# Design review of a minibinder against a CENP-V/GFA domain-containing protein

The starting design is a helical minibinder of 79 residues that meets its target, a CENP-V/GFA domain-containing protein, mainly through a loop and helices 2 and 4.

Target sequence: MTNTTSQKASCLCGSVTINASNLDHRVAACHCAMCRKWGGGPLLAVECSNVVEFEGKENITIYESSAWAERGFCSQCGTHLFYRLKQGYQYFIPVGLFSDVDNLVFVKQIFTDEKPAYYCFANETENLTAEEVYAEYTEITQS

Starting binder: QKKLSAKEAAEKIIKMLKKNTQGEEHPEPIFYLIRDLKNNPNPKKLKKQVKKVIRKKIKSKKSSKSFKILMRKILEVLQ

Folding the sequences together gives this model.
């Protein structure tokens, strides 16, 4: 029997705490226009599925960003807490909210055709344009 | 993911398409609906309705470049 290990993240002011179990340590950057508008730059995030618990939920404001997704932020300090799918609540959490997570690895960049020219990451990553990202999702329709 | 009837899937797809103009990095939900529409027997009329909305979104100046790319991928799957 193994204990569940959770990772803790918080907003700037501490009003919201996120407890994420089974955190994916692979960091991805999204360069899409929506992510850049939301946070002022690419969204570097980790995926958390199934087990995300919040302390201070009353301090979370939800913005319905599309027909299938929401973005949450702290009502007190404005810290951007997550992008999540409305059905099933799959979470993508800005990696910088986690202060004590070891072995984070930056592995992937998506929507690279929407990345502005004024920045680049030096990391060796898998890089996908919007078309390449969407092509991967067509596999869902084959099952 | 629970499969929907072709009618239920088509209705949800059309509602989602009419609401959105921006491309998005995690489009799984719409692809699950497309699977349900595609895989049901006799979906022809409903697929035609969905394709019509998709083509309108591809032509729309309100649709972002990445949203048009998503729309073209969905159209390819429905062909």
């Amino acid at each position: 029997m193994t204990n569940t290990t959770s990772q803790k993240a918080s907003c700037l002011c501490g009003s919201v705490t996120i407890n994420a179990s089974n955190l994916d340590h692979r960091v991805a950057a999204c360069h899409c226009a929506m992510c850049r508008k939301w946070g002022g730059g690419p969204l570097l995030a980790v995926e958390c599925s199934n087990v995300v618990e919040f302390e201070g939920k009353e301090n979370i404001t939800i913005y319905e960003s599309s027909a299938w997704a929401e973005r949450g932020f702290c009502s007190q300090c404005g810290t951007h807490l997550f992008y999540r799918l409305k059905q099933g609540y799959q979470y993508f959490i800005p990696v910088g909210l986690f202060s004590d997570v070891d072995n984070l690895v930056f592995v992937k960049q998506i929507f690279t055709d929407e990345k502005p020219a004024y920045y680049c990451f030096a990391n060796e990553t898998e890089n996908l344009t919007a078309e390449e990202v969407y092509a991967e999702y067509t596999e869902i329709t084959q099952s | 993911q629970k499969k929907l009837s072709a009618k239920e899937a088509a209705e949800k797809i059309i509602k989602m398409l009419k609401k959105n103009t921006q491309g998005e990095e995690h489009p799984e939900p719409i692809f699950y609906l497309i699977r349900d529409l595609k895989n049901n027997p006799n979906p022809k009329k409903l697929k035609k309705q969905v394709k019509k909305v998709i083509r309108k979104k591809i032509k729309s100046k309100k649709s972002s470049k990445s949203f048009k790319i998503l729309m073209r991928k969905i159209l390819e799957v429905l062909q």

The binder's loop from Asn20 to Pro27 lies against a largely aromatic target surface that includes Trp68, Tyr83, Phe92 and Phe111. Helices 2 and 4 rest on the target's helical stretch from Ala130 to Thr141, and helix 1 sits near target Ala67. All structures and outcomes here are computed, with binding judged from predicted interfaces rather than measured. Each mutant is compared with the parent sequence, meaning the best design up to that point.

1. N20T replaces a loop asparagine that hydrogen-bonds to the backbone of target Ala67. The modelled interaction is essentially unchanged, and the parent sequence stays. Thr20 only grazes target Ala67 and Trp68, and binder Lys19 loses contact with Ala67, so the original bond seems to contribute little.

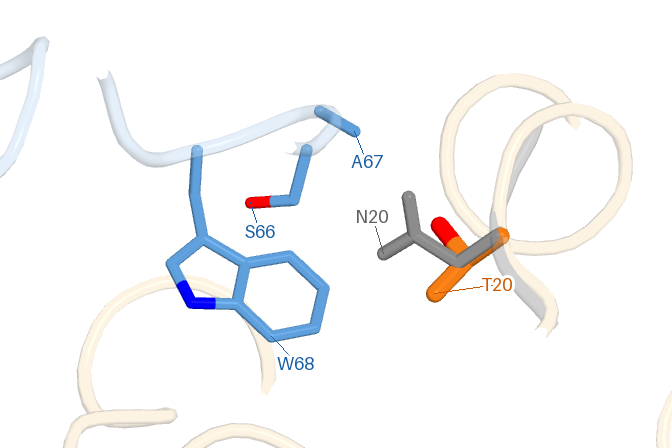
N20T beside target Ala67 and Trp68, with the old side chain gray, the new one orange and target residues blue. In every panel, a dashed line is a polar contact in that particular model; a bond that most other predictions lack is treated as absent in the text.

2. K65R and K73V both lie in helix 4. Lys65 has no lasting contact, while Lys73 forms a salt bridge with target Glu131 and touches Tyr134 and Ala135. The calculation favors this mutant, which becomes the parent sequence. Arg65 forms a salt bridge with target Asp113, and Val73 still touches Tyr134. The new charge pair may be better placed than the old, though either change could account for the gain.

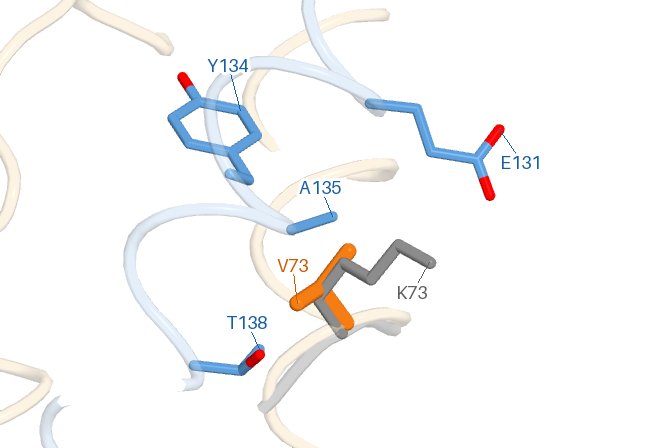
K73V with target Glu131, Tyr134 and Ala135.

3. E28N alters a glutamate at the start of helix 2 that lies against target Tyr137 and Ile140. By the model, the mutant is far less likely to bind, and it is dropped. It cannot be placed reliably on the target, so contacts offer no explanation. Asparagine suits helices less well than glutamate and may unsettle this first turn.

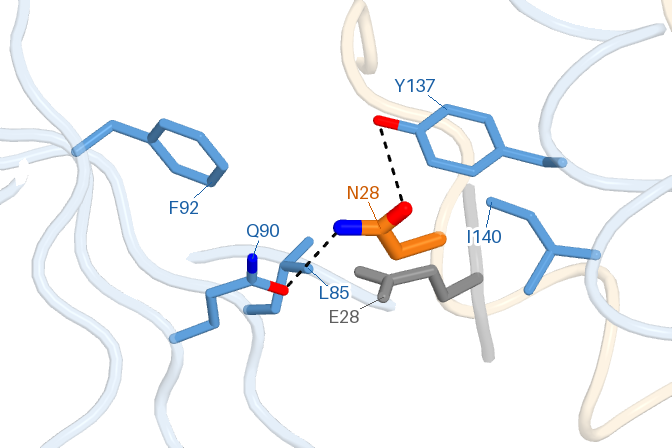
E28N with target Leu85, Tyr137 and Ile140.

4. E24R reverses the charge of a loop residue that hydrogen-bonds to target Ser66, Trp68 and Tyr83 and touches Met34. The mutant underperforms in silico, so Glu24 stays. Arg24 keeps the backbone hydrogen bond to target Tyr134, but its side chain moves to target Cys32 and Phe111. The original site probably prefers a compact hydrogen-bond acceptor to a long, positive donor.

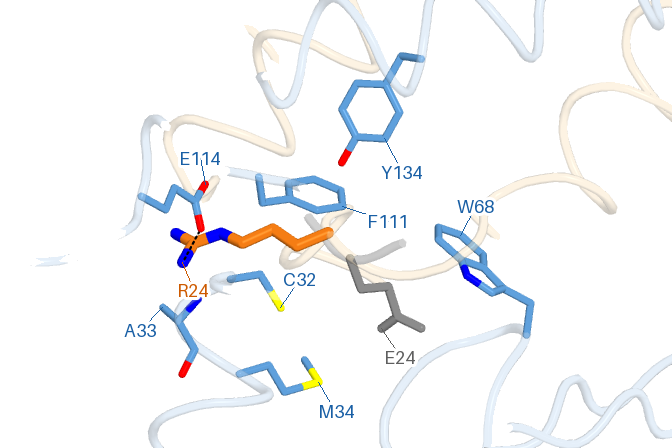
E24R with target Cys32, Met34, Trp68 and Phe111.

5. F31Y and L70Y put tyrosines into helices 2 and 4. Phe31 rests on target Tyr137, Thr138, Ile140 and Thr141, and binder Leu70 on target Tyr134. The modelled interaction gets much weaker, and neither change is kept. Tyr31 retains its neighbors and bonds to the backbone of target Tyr134, while Tyr70 also reaches target Trp68. However, the binder loop loses hydrogen bonds from Glu24 to target Trp68 and from His26 to target Tyr137. Added bulk at either position may disturb the loop.

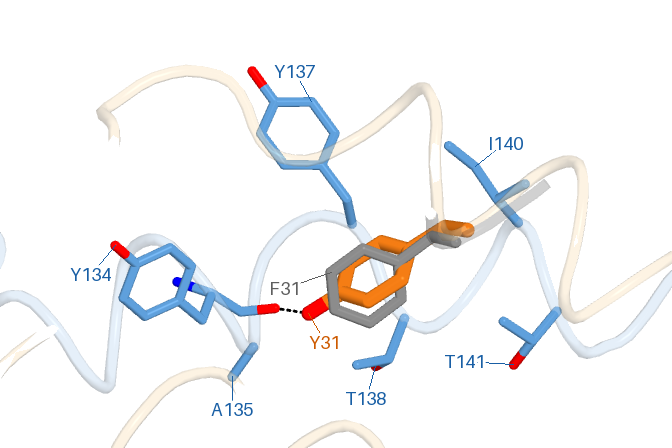
F31Y with target Tyr134, Tyr137, Thr138 and Thr141.

6. E25P changes a loop glutamate that touches target Cys30, Ile110 and Phe111 and bonds through its backbone to Tyr83. The mutant outperforms the parent sequence in silico and takes its place. Pro25 has the same nonpolar neighbors, and its backbone now bonds to target Tyr137. Proline plausibly helps by removing a charge from a hydrophobic patch and stiffening the loop.

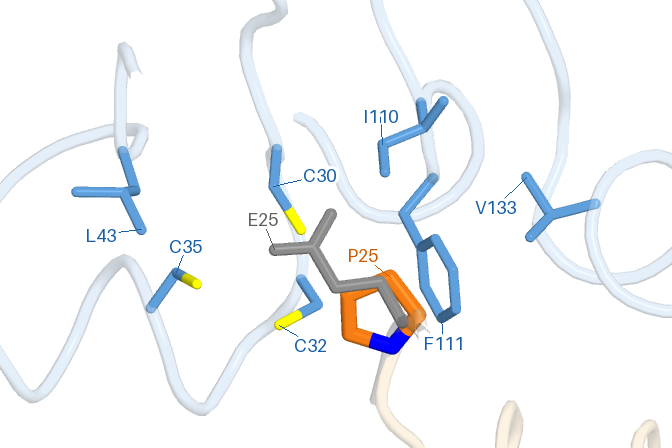
E25P with target Cys30, Ile110 and Phe111.

7. N20D adds a charge where Asn20 meets target Trp68 and the Ala67 backbone, and F31T removes the ring lying along target Tyr137 to Thr141. The pair is strongly disfavored by the calculation and is set aside. No dependable bound arrangement emerges. Threonine probably covers too little of the target helix, though the aspartate could also contribute.

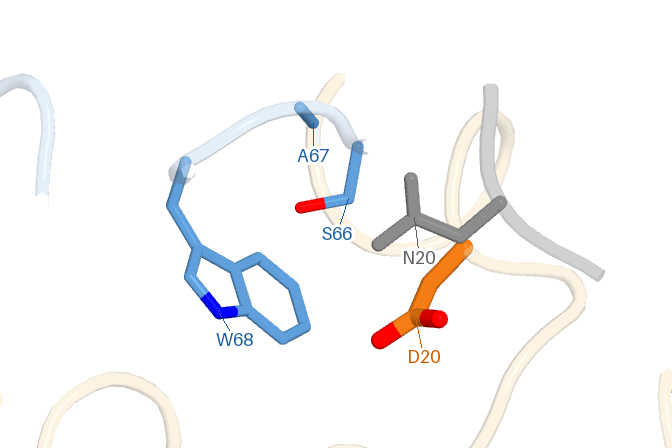
N20D, laid onto the parent sequence's pose, with target Ser66, Ala67 and Trp68.

8. P29A replaces a helix 2 proline touching target Trp68, and S66A replaces a helix 4 serine that touches target Phe111 and hydrogen-bonds to Glu114. The modelled interaction gets stronger, and both changes enter the parent sequence. Ala29 only brushes target Gln87, and Ala66 keeps just the Phe111 contact. Binder Glu24 gains a hydrogen bond to target Ser65, while binder Lys19 leaves both its salt bridge with target Glu64 and the like charge of target Lys86. Alanine suits helices and may let the loop settle better, but the two effects cannot be separated.

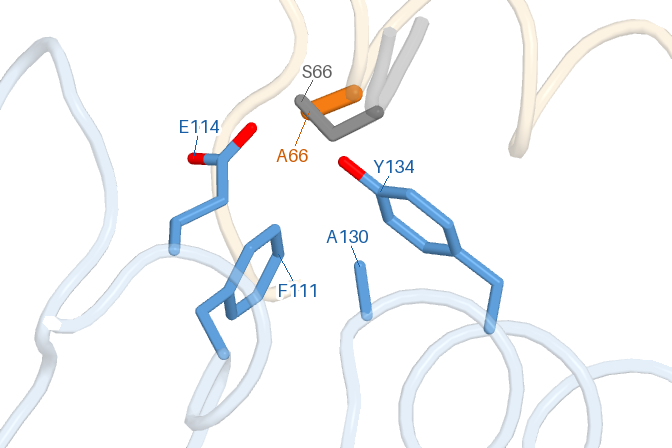
S66A with target Phe111 and Glu114.

9. K38R changes a helix 2 lysine that scarcely reaches target Thr141. The calculation has no clear preference, so Lys38 remains. Arg38 does hydrogen-bond to Thr141, but a bond at the interface edge competes with water and probably adds little.

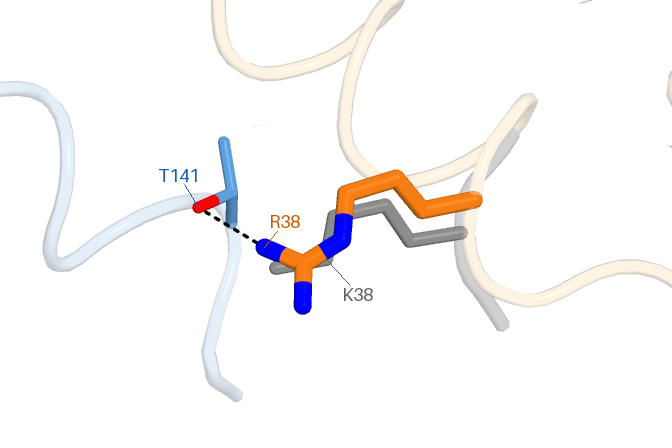
K38R with target Thr141.

10. I30L alters a helix 2 contact with target Trp68, and V77A shortens a helix 4 side chain resting on target Thr138 and Thr141. This mutant performs about as well as the parent sequence in silico and is not adopted. Leu30 makes no consistent contact, and Ala77 hardly reaches the threonines. Binder Met16 now touches target Trp68 and binder Ala29 touches target Gln87, which may compensate, or the original contacts may simply be minor.

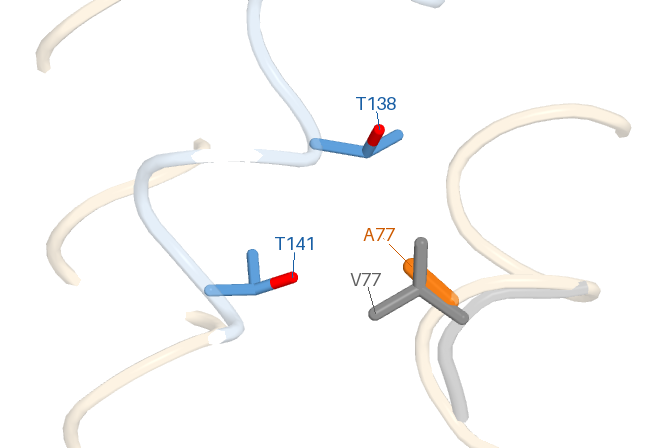
V77A with target Thr138 and Thr141.

11. E28Y and F31N move the aromatic ring along helix 2, where Glu28 touches target Tyr137 and Phe31 covers target Tyr137, Thr138, Ile140 and Thr141. Binding is less likely, by the model, and the parent sequence stands. Tyr28 reaches target Leu85, Tyr137 and Thr141, while Asn31 bonds to Thr138 and touches Thr141. Binder positions 31, 32 and 35 all lose contact with target Ile140. The new ring may only partly replace the old one's packing.

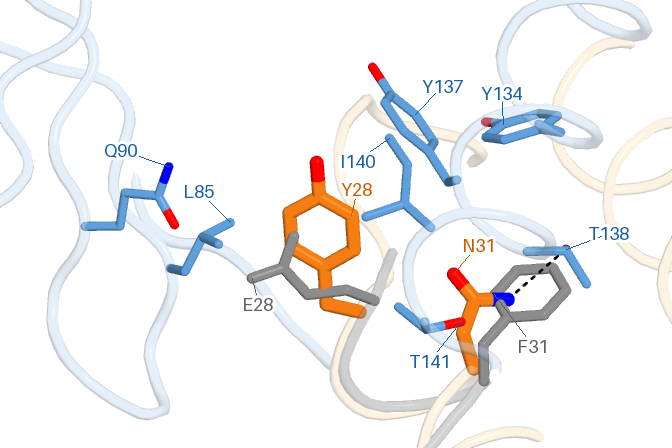
F31N and E28Y with target Leu85, Tyr137, Thr138 and Thr141.

12. E24Y replaces the loop glutamate, which by now hydrogen-bonds to target Ser65 and Ser66, forms a salt bridge with Arg71 and touches Met34, Trp68 and Tyr83. The calculation disfavors the mutant by a wide margin, and Glu24 is retained. Tyr24 lies against target Phe111 and Glu114 instead, and binder Pro25 loses its backbone bonds to target Trp68 and Tyr83. Like arginine, tyrosine seems unable to occupy a site suited to a carboxylate.

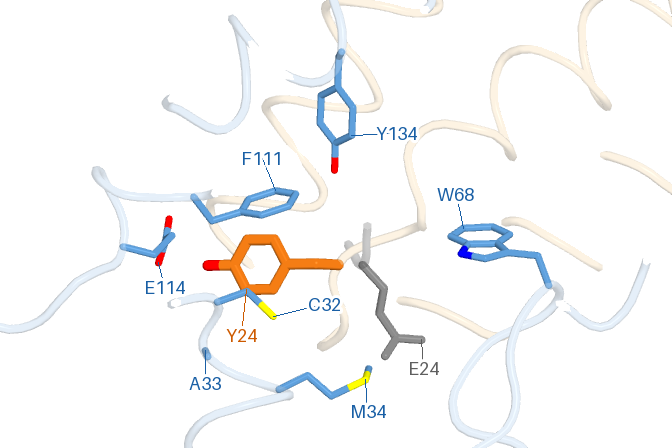
E24Y with target Met34, Trp68, Phe111 and Glu114.

13. F31H and Y32M change neighbors in helix 2, the first lying along target Tyr137 to Thr141 and the second on Ile140. In silico the mutant underperforms badly and is discarded. Its position on the target is uncertain. Histidine's smaller, more polar ring may be a poor substitute for phenylalanine, although Y32M could share the responsibility.

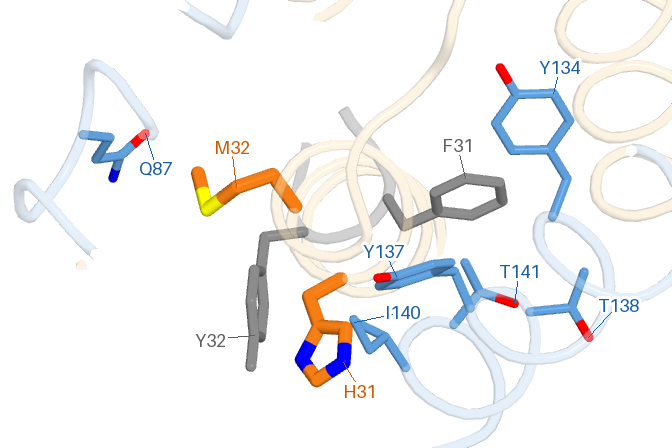
F31H and Y32M, laid onto the parent sequence's pose, with target Tyr137, Ile140 and Thr141.

14. Q22K and H26F both fall in the loop. Gln22 touches target Met34, and His26 sits against target Leu85 and Phe92 while hydrogen-bonding to Tyr137. The model finds binding much less likely, so neither change carries forward. No trustworthy complex is predicted. Phenylalanine cannot make histidine's side-chain hydrogen bonds, which may matter here, but the added charge at position 22 is another possible cause.

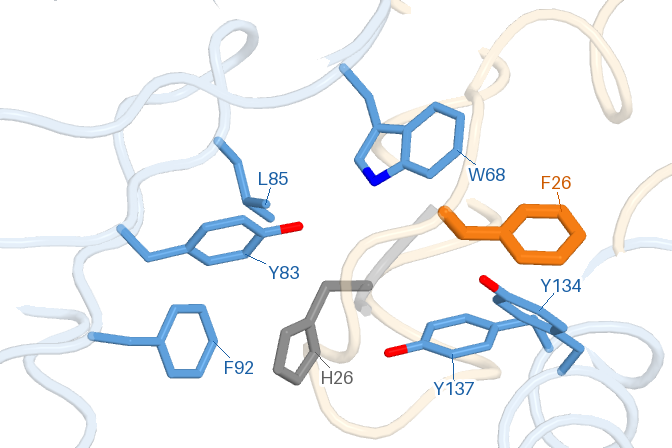
H26F, laid onto the parent sequence's pose, with target Leu85, Phe92 and Tyr137.

15. I69M swaps a branched helix 4 side chain, resting on target Ala130 and Glu131, for a longer, flexible one. The modelled interaction weakens, and Ile69 stays. Met69 touches target Glu131 and Tyr134, and in the loop binder Glu24 trades its bond to target Ser65 for one to Tyr83. Isoleucine's compact shape may seat helix 4 better against Ala130.

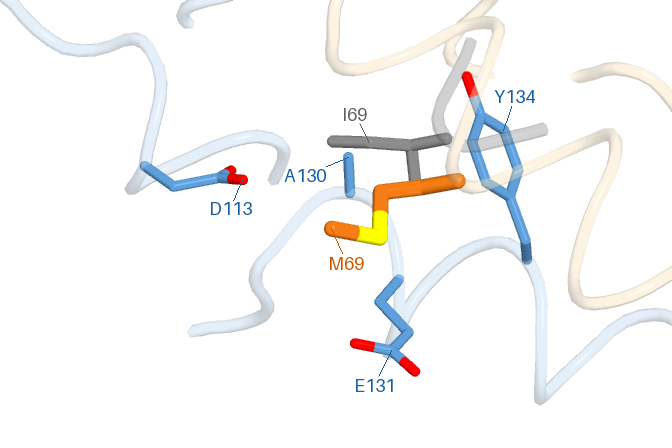
I69M with target Ala130, Glu131 and Tyr134.

16. A29E and I69K place charges at Ala29, which skims target Gln87, and Ile69, which touches target Ala130 and Glu131. The calculation disfavors the pair, leaving the parent sequence as it is. Glu29 remains marginal. Lys69 forms a salt bridge with target Asp113, while binder Arg65 loses its bridges to target Asp113 and Glu114. Lysine may give up nonpolar packing merely to take a neighbor's partner, though an effect of A29E cannot be excluded.

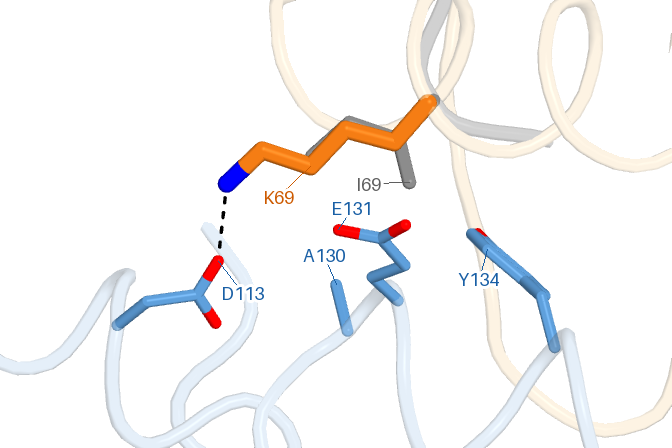
I69K with target Asp113, Ala130 and Glu131.

17. P25E restores the starting glutamate where Pro25 touches target Cys30, Tyr83, Ile110 and Phe111 and bonds through its backbone to Trp68 and Tyr83. The modelled interaction becomes far weaker, and proline is kept. Glu25 leaves the patch and only grazes target Met34, while binder Glu24 loses bonds to target Ser65 and the Ser66 backbone. The loss exceeds the gain in mutant 6, suggesting that the design depends more on proline once Ala29 and Ala66 are present.

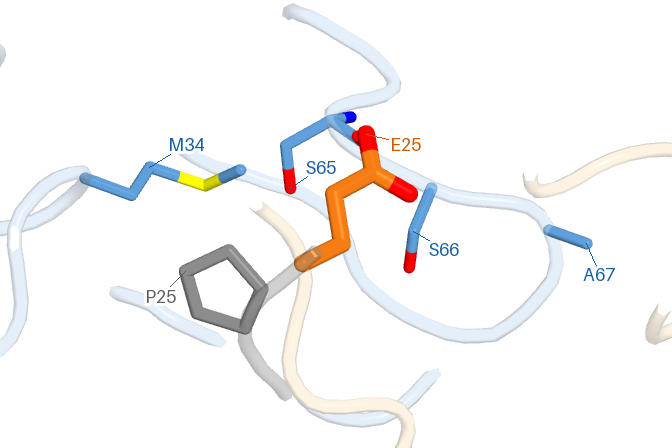
P25E, with the old binder laid onto the new pose, beside target Met34, Ser65 and Ser66.

18. F31A cuts the side chain lying on target Tyr137, Thr138, Ile140 and Thr141 back to a methyl group. By the model, this mutant is far less likely to bind, and Phe31 stays. No reliable placement is found. Because the change is made alone, it shows that the prediction depends on Phe31, probably for its broad nonpolar cover of the target helix.

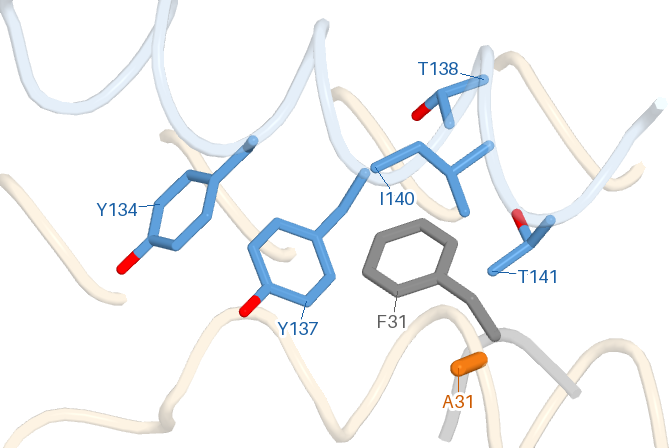
F31A with target Tyr137, Thr138, Ile140 and Thr141.

The best design overall is mutant 8, which carries E25P, P29A, K65R, S66A and K73V. The calculation strongly favors it over the start, and its interface is predicted with confidence.

Final binder: QKKLSAKEAAEKIIKMLKKNTQGEPHPEAIFYLIRDLKNNPNPKKLKKQVKKVIRKKIKSKKSSRAFKILMRVILEVLQ

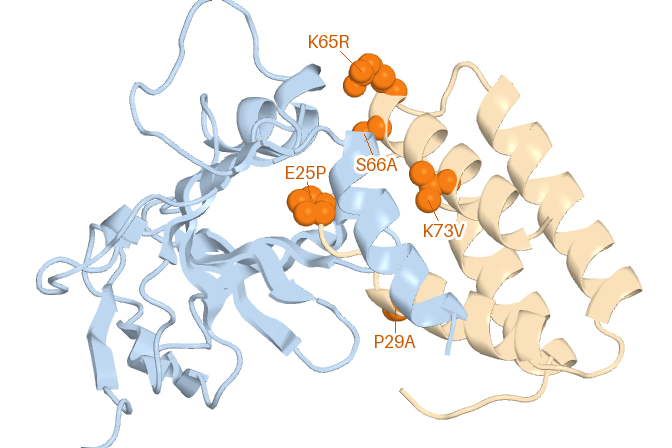
The final complex, with the target pale blue, the binder pale orange and side chains that differ from the start as orange spheres.

The predictions favor a binder anchored by its loop and helix 2. Position 24 prefers glutamate, facing target Ser65, Ser66 and Arg71. Position 25 prefers proline against target Cys30, Ile110 and Phe111, and position 31 prefers phenylalanine along target Tyr137 to Thr141. Binder Glu28 and the branched Ile69 are worth keeping, as is His26, though it is tested only in a pair. Arg65, near target Asp113 and Glu114, is favored together with Val73, and Ala29 together with Ala66.

The predictions argue against arginine or tyrosine at binder position 24, glutamate at 25, asparagine at 28, long flexible side chains at 69 and loss of the ring at 31, where every mutant with a more polar residue also fares worse. Conservative changes at 20, 30, 38 and 77 make little computed difference, and new contacts elsewhere seem not to repay disturbing the loop.